The starting design is a 70-residue helical minibinder that sits against helices and loops of a DNA polymerase III delta N-terminal domain-containing protein from Candidatus Roizmanbacteria. All structures and binding outcomes described here come from computation, and none from experiment.

The target sequence is: MIPLLLISKEKKLINKNVSGLKVGKLFFEIIPITKEFSIEDIKNLKNETKIFNPKIRIYYLENFHNSSIPAQNSFLKLLEEPPSNVQFILTTDNKNNLLPTIISRVKIIRLIEKQSKEVVEQFIAPEINGVINHITTKIPLTLFKITDKDSAKNILLQLINFFRDKIDSDKKATIILREILRLNSLLENNNLNPQLTVDQGLIFVWKIYKMN

The starting binder sequence is: SRVEKEIEEIIERLGIDLELKDLLRFLESVDISPEEALKEIKKARSEEEFMDLIWEFSEKGIEEQIRRNQ

Predicted complex (target, then binder):
Amino acid sequence: MIPLLLISKEKKLINKNVSGLKVGKLFFEIIPITKEFSIEDIKNLKNETKIFNPKIRIYYLENFHNSSIPAQNSFLKLLEEPPSNVQFILTTDNKNNLLPTIISRVKIIRLIEKQSKEVVEQFIAPEINGVINHITTKIPLTLFKITDKDSAKNILLQLINFFRDKIDSDKKATIILREILRLNSLLENNNLNPQLTVDQGLIFVWKIYKMN
Amino acid sequence: SRVEKEIEEIIERLGIDLELKDLLRFLESVDISPEEALKEIKKARSEEEFMDLIWEFSEKGIEEQIRRNQ
């Protein structure tokens, strides 16, 4: 499948379009081990994508301009000849921050405000900040009604993003992030019940914040 | 049922803002009967102890699903 490059400065537009693209497919966000994508991250991605899967797998690399030049170069062959049933989705706020060789191997999709208005109305996701504030007053049991794997992955990714931003200022965020990453892997690799997986994640957040 | 009524009374006594139907749906998802759950739930003396039990039920359910899917 032809790799996609989504160009926008607005994360909301990117998230809306990605949510539409992943319906009925497996979705994996690739998170760099450090602050930027490295050769090691690309090597791990190559090894993971070699494993055959009959379902279409989306590999999502957010803000790929945050990558080393060696990492971009190491990715070229994979972008040119993606494995069967593999869809790469890259994002950036400015294509000029990527090597021209990357640009030549992707389909460029520029997200504009008019398109995003129509797409934004199609799905409404609870804001994670509101969820975290809510946990102090209500047990998070079945807080989200989850009917499919993709919805569960979306909630877990929102949790991952929220707690990654907190890791330097809140020691509890590291503990929570580790558990949410474990659940994300189990949902993906062990076909866990989507509702149970989300409930487990929210119960764990509640438990860690209630503990001293 | 009598078991479900007793569980609901415990929820109310502990001041937990949780509907019985949501708890029963959760118990079904982790393959735990209301009777089995009641044995542990009646020991809870606070919302925190109740949620610790819910956490344990959730972990048990996940471990069971991993085992079945291997």
């Amino acid at each position: 499948m032809i790799p996609l490059l989504l160009i926008s400065k607005e994360k909301k537009l990117i998230n809306k379009n990605v949510s539409g693209l992943k319906v009925g497919k497996l979705f994996f966000e690739i998170i760099p081990i450090t602050k930027e994508f490295s050769i090691e991250d690309i090597k791990n991605l190559k090894n993971e994508t070699k494993i055959f899967n009959p379902k279409i797998r989306i590999y999502y690399l957010e803000n790929f301009h945050n990558s080393s030049i060696p990492a971009q170069n190491s990715f070229l062959k994979l972008l040119e000849e993606p494995p069967s049933n593999v869809q790469f989705i890259l994002t950036t706020d400015n294509k000029n921050n990527l090597l021209p060789t990357i640009i030549s191997r992707v389909k460029i999709i520029r997200l504009i405000e008019k398109q995003s208005k129509e797409v934004v109305e199609q799905f409404i996701a609870p804001e994670i900040n509101g969820v975290i504030n809510h946990i102090t007053t209500k047990i998070p049991l079945t807080l989200f009604k989850i009917t499919d794997k993709d919805s569960a992955k979306n909630i877990l990714l929102q949790l991952i993003n929220f707690f990654r931003d907190k890791i330097d200022s809140d020691k509890k965020a590291t503990i929570i992030l580790r558990e949410i990453l474990r659940l994300n892997s189990l949902l993906e690799n062990n076909n866990l019940n989507p509702q149970l997986t989300v409930d487990q994640g929210l119960i764990f957040v509640w438990k860690i914040y209630k503990m001293n | 049922s009598r078991v479900e009524k007793e569980i609901e009374e415990i929820i109310e006594r502990l001041g937990i803002d949780l509907e019985l139907k949501d708890l029963l749906r959760f118990l079904e998802s982790v393959d735990i009967s209301p009777e089995e759950a009641l044995k542990e739930i009646k020991k809870a003396r606070s919302e925190e102890e109740f949620m610790d039990l819910i956490w344990e039920f959730s972990e048990k359910g996940i471990e069971e699903q991993i085992r079945r899917n291997q």

Binder helix 4 supplies most of the interface. Its Met51 lies against target Ile139 and Trp206, its Trp55 covers target Gln200, Ile203, Phe204 and Lys207, and its C-terminal end reaches target Leu186 and the loop around Asn190. Binder Asp52 and Glu59 form salt bridges with target Lys207 and Arg182, respectively, while helix 2 adds nonpolar contacts through Phe26 and Val30. Throughout, residues numbered above 70 belong to the target, and all edits are to the binder. Each variant is made from, and compared with, the best design so far, called the reference.

The predicted affinity of the E47P, I54V variant is maintained. Both edits lie in helix 4. Glu47 only grazes target Ile139 and Trp206, and proline makes no lasting contact, while Val54 settles against target Leu141, which isoleucine merely brushes. Little seems to be at stake in either exchange, and the starting design remains the reference.

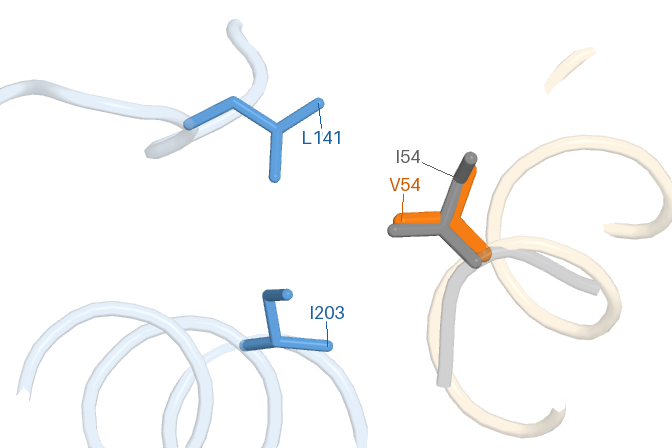
The I54V edit beside target Leu141 and Ile203, with the old side chain in gray, the new one in orange and target residues in blue. Throughout, dashed lines are the polar contacts of just the one model drawn; the text goes by what most predictions agree on, which may be fewer bonds.

Consider S58G with G61M, also in helix 4. Relative to the reference, predicted affinity is raised greatly. Gly58 gives up the serine's hydrogen bond to target Gln200, but Met61 rests on target Leu196, which glycine hardly reaches. Binder Phe26 gains contacts with Leu196 and Asp199, and the backbone of binder Trp55 now hydrogen-bonds to Gln200. Removing one side chain and adding a nonpolar one a turn away may seat the helix more snugly, although neither edit can be credited alone. Both are carried forward in the new reference.

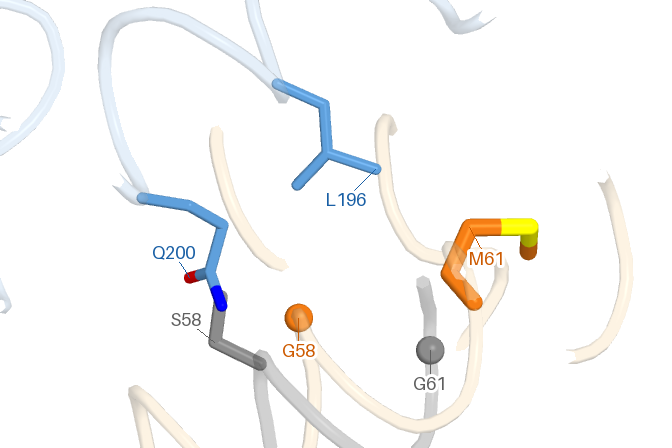
The S58G and G61M edits with target Leu196 and Gln200.

The model says that W55V with I66F severely weakens the interface. In the middle of helix 4, Val55 keeps the backbone hydrogen bond and the contact with target Lys207 but loses Ile203 and Phe204. Phe66 touches target Leu186 and Asn190, as isoleucine does. Binder Ile54 picks up Ile203, while Ile16 and Phe26 lose contacts. A plausible reading is that valine is too short to cover the hydrophobic patch beneath the ring, though Phe66 may contribute. Neither edit is kept.

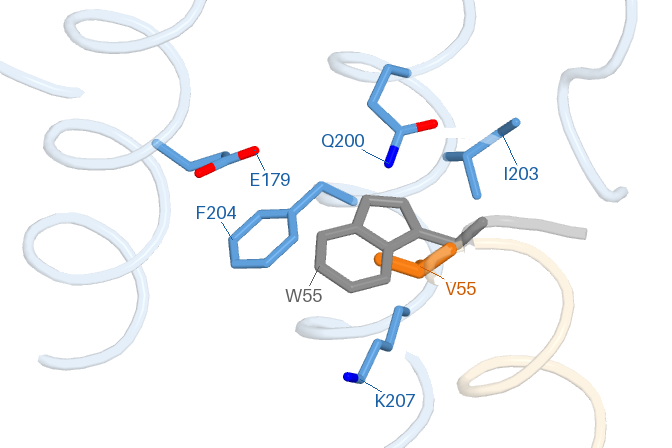
The W55V edit with target Glu179, Gln200, Ile203, Phe204 and Lys207.

The computed affinity of the E47D, M51E variant decreases sharply. In the reference, Glu47 and Met51 both lie against target Ile139 and Trp206, with Met51 also reaching Ile203. Asp47 retains only a salt bridge to target Lys210. Glu51 pairs with that lysine too and still touches Trp206, but lets go of Ile139 and Ile203, and helix 2 loses its hold on target Leu196. The added ion pair apparently cannot repay the lost nonpolar packing, and the reference stands.

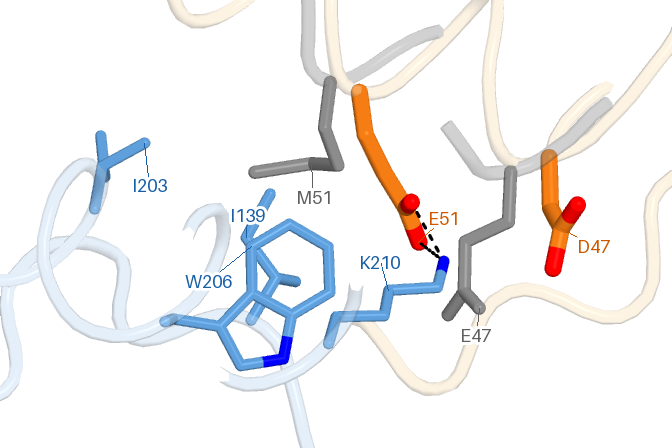
The M51E and E47D edits with target Ile139, Ile203, Trp206 and Lys210.

Consider F26Y, in helix 2, with E47D. Expected affinity is neither raised nor lowered appreciably, and the edits are not retained. Tyr26 keeps target Leu141, Asp199 and Ile203 and trades Leu196 for a hydrogen bond to Gln200, while Asp47 holds Trp206 and Lys210 but loses Ile139. Since E47D is tolerated here, M51E is the likelier cause of the preceding loss.

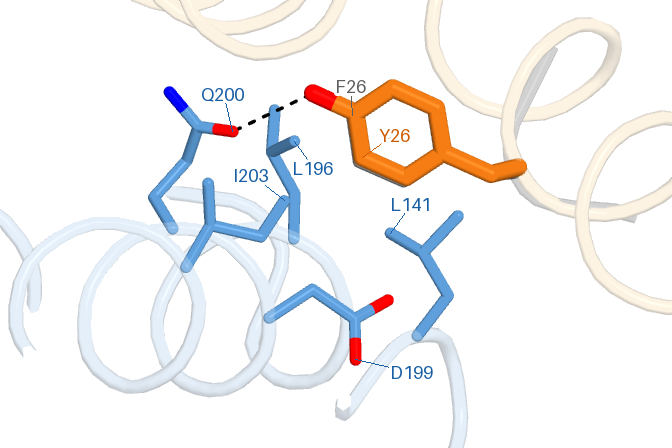
The F26Y edit with target Leu141, Leu196, Asp199, Gln200 and Ile203.

According to the model, W55F with N69S strengthens the interface. Phe55 preserves the tryptophan's contacts with target Ile203, Phe204 and Lys207, and leans on Gln200 while keeping the backbone hydrogen bond to it. At the end of helix 4, Ser69 still touches target Asn190, but the hydrogen bond moves from that residue's backbone to the backbone of Asn191. A single ring appears sufficient for the patch, although the gain could come from either edit. This variant becomes the reference.

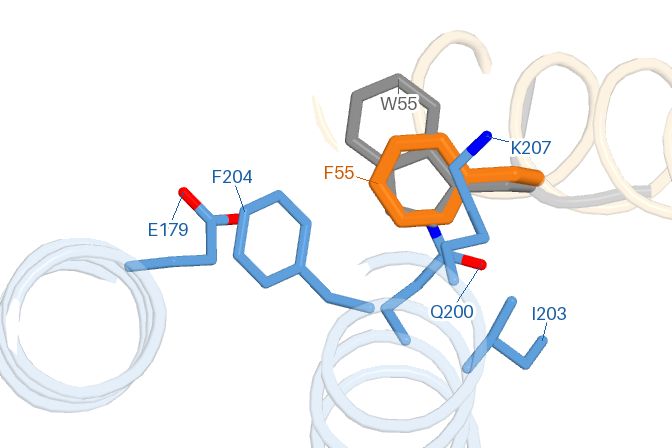
The W55F edit with target Glu179, Gln200, Ile203, Phe204 and Lys207.

The modelled affinity of the D52E, I66V variant is essentially unchanged. Glu52 forms the same salt bridge with target Lys207 as aspartate, suggesting that charge matters more than length there. Val66 stays on target Asn190 and gives up Leu186 at no evident cost. The reference is retained.

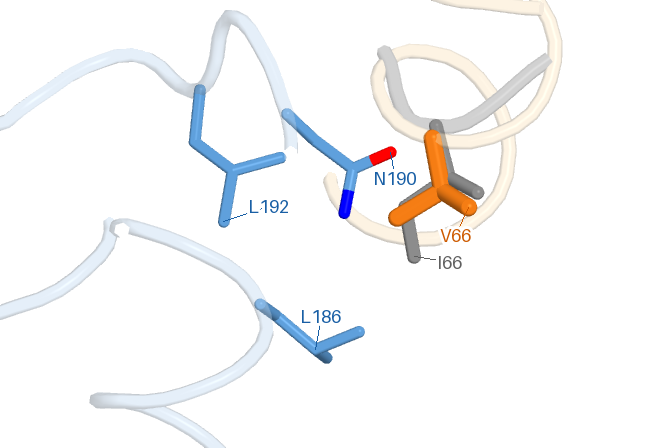
The I66V edit with target Leu186, Asn190 and Leu192.

Consider next S29R with D52E. Predicted affinity stays about level with the reference. In helix 2, Ser29 scarcely meets the target, whereas arginine extends to Gln195 and forms a salt bridge with Asp199. Glu52 again pairs with target Lys207. However, binder Phe26 loses Asp199 and binder Arg25 loses Thr142, so the new contacts may simply replace old ones. Neither edit is adopted.

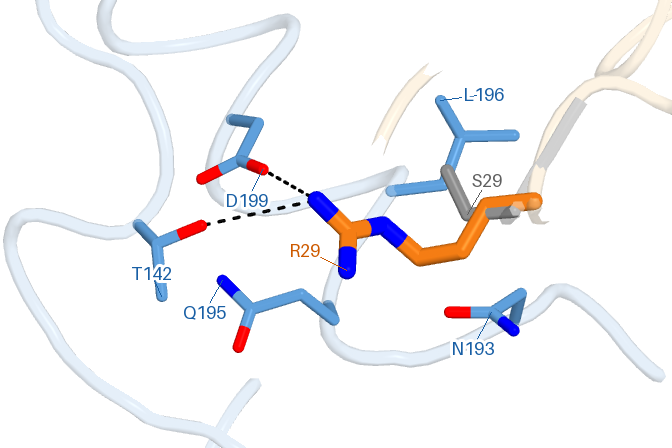
The S29R edit with target Thr142, Asn193, Gln195, Leu196 and Asp199.

The model finds that I66W with S69N weakens the interface. Trp66 touches target Leu186 but no longer Asn190, and the restored Asn69 lies against Asn190 and Asn191 without the serine's hydrogen bond to the target backbone. The cost may reflect that missing bond, a poor fit of the bulky indole beside the loop, or both. The variant is set aside.

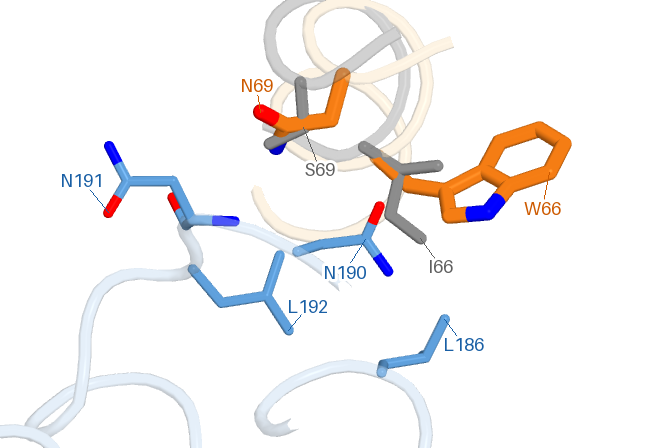
The I66W and S69N edits with target Leu186, Asn190, Asn191 and Leu192.

The predicted affinity of the F55E, G58I variant falls steeply. Glu55 hydrogen-bonds to target Gln200 and pairs with Lys207, but abandons Ile203 and Phe204. Ile58 presses on target Leu196 and Gln200, which glycine only skims, while binder Ile62 loses Leu196 and helix 2 sheds contacts. A carboxylate probably suits the hydrophobic patch poorly, and a branched side chain at 58 may hold the helix away. The two effects cannot be separated, and both edits are dropped.

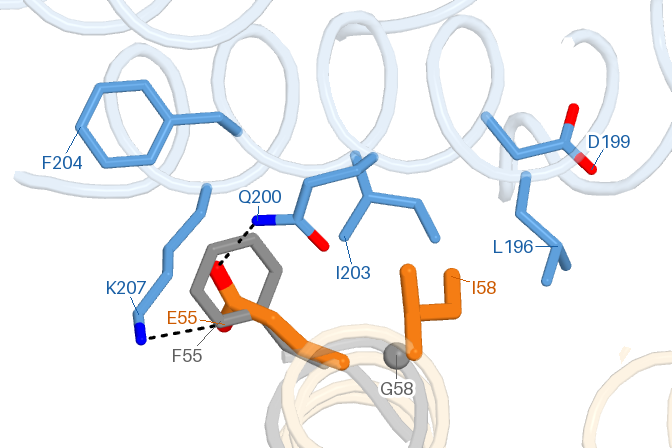
The F55E and G58I edits with target Leu196, Gln200, Ile203, Phe204 and Lys207.

Consider L23M, in helix 2, with E47F. Relative to the reference, computed affinity is lowered greatly. Met23 loses the leucine's faint contact with target Leu141, while Phe47 keeps Ile139 and Trp206 and adds Thr137. Binder Arg25 and Phe26 lose Thr142 and Asp199, but the S29R, D52E variant tolerates those same losses. The contacts do not explain so large a drop, and the reference stays.

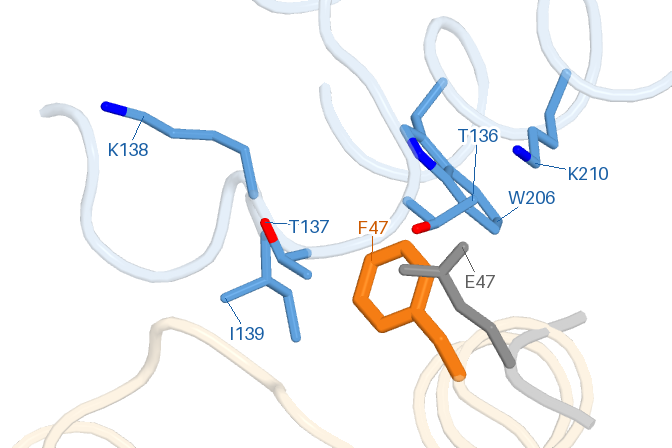
The E47F edit with target Thr137, Ile139, Trp206 and Lys210.

The model says that F55Y with I62M leaves the interface about as strong as before. Tyr55 reproduces the phenylalanine's contacts and adds a hydrogen bond to target Glu179. Further along helix 4, Met62 keeps target Leu196 and Gln200 and exchanges Leu192 for Leu183. The result fits a preference for an aromatic ring at 55, with no clear benefit from the hydroxyl. The reference does not change.

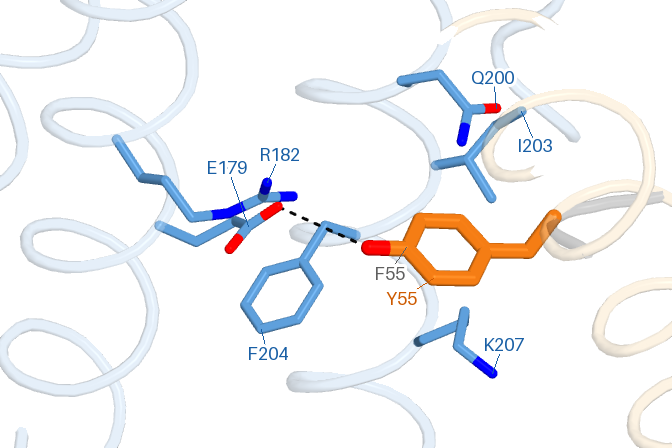
The F55Y edit with target Glu179, Gln200, Ile203, Phe204 and Lys207.

The expected affinity of the R25G, I66A variant is maintained. Gly25, in helix 2, loses the arginine's contact with target Thr142, and Ala66 only brushes Leu186, Asn190 and Leu192. That both side chains can be trimmed together suggests their contacts are peripheral. Neither edit is carried forward.

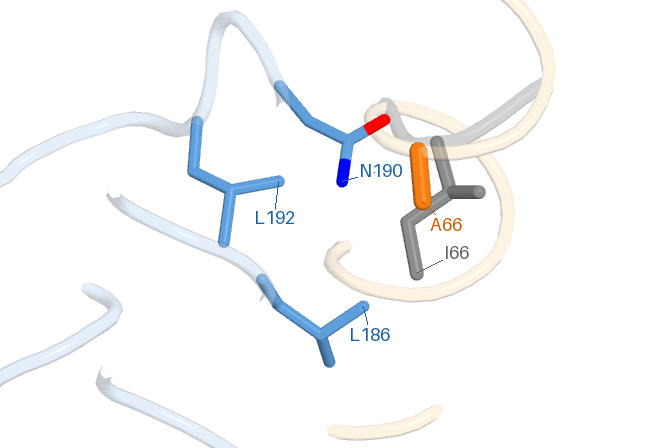
The I66A edit with target Leu186, Asn190 and Leu192.

Consider I11M with L18V. Predicted affinity moves little in either direction, so the reference holds. Position 11, in helix 1, makes no persistent target contact with either side chain. In the loop that follows, Val18 meets target Ile139 and Leu141 just as leucine does, so a smaller aliphatic group seems adequate.

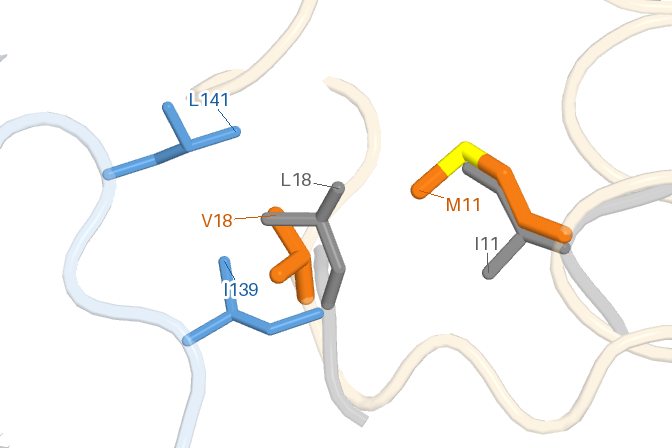
The L18V and I11M edits with target Ile139 and Leu141.

In the model, E47G with F55K weakens the interface. Gly47 loses target Ile139 and nearly all contact with Trp206. Lys55 keeps the backbone hydrogen bond and touches target Ile203, but no longer packs against Gln200, Phe204 or Lys207. Binder Glu59 also loses its bonds to target Arg182 and Gln200, although it escapes the like charge of Glu179. Loss of the ring is again a likely cause, perhaps compounded by positive charge near Lys207 or by glycine loosening the helix. The variant is not kept.

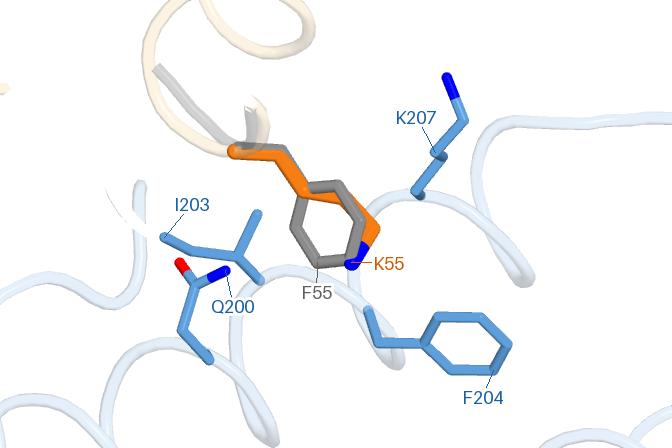
The F55K edit with target Gln200, Ile203, Phe204 and Lys207.

The best design overall therefore carries W55F, S58G, G61M and N69S. It is predicted to bind far better than the starting design, and its interface is modelled with confidence.

Its sequence is: SRVEKEIEEIIERLGIDLELKDLLRFLESVDISPEEALKEIKKARSEEEFMDLIFEFGEKMIEEQIRRSQ

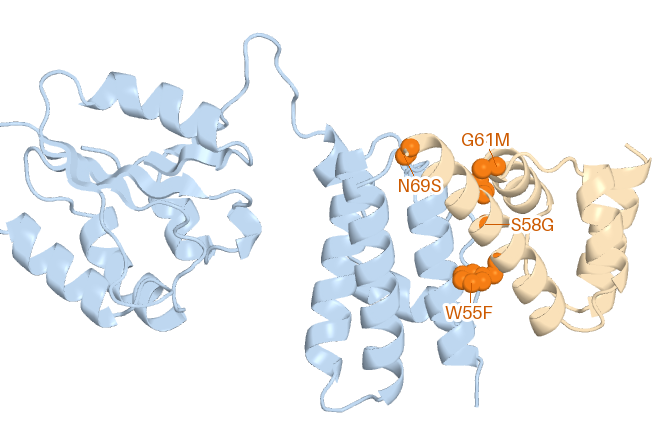
The whole final complex, with the target in pale blue, the binder in pale orange and side chains that differ from the start as orange spheres.

Against this target, the predictions favor a helix that covers the nonpolar surface running from Ile139 and Trp206, past Ile203 and Phe204, to Leu196. On the binder, this means a hydrophobic side chain such as methionine at 51, an aromatic ring at 55, glycine at 58 paired with methionine at 61, and a nonpolar residue at 62, supported by an aromatic at 26 and an aliphatic residue at 18. Around this core, the favored design places acids at 52 and 59 opposite target Lys207 and Arg182, and serine at 69 against the backbone of target Asn191.

Binder positions 25 and 66 appear to tolerate small side chains, and extra polar bonds from 26, 29 or 55 bring no predicted gain in the pairs tried. With the caution that edits come in pairs, the predictions disfavor tryptophan at 66 with asparagine at 69, methionine at 23 with phenylalanine at 47, and possibly bulk at 58. Above all, they argue against replacing the ring at 55 with a small or charged side chain, and against trading nonpolar packing at 51 or 55 for a salt bridge.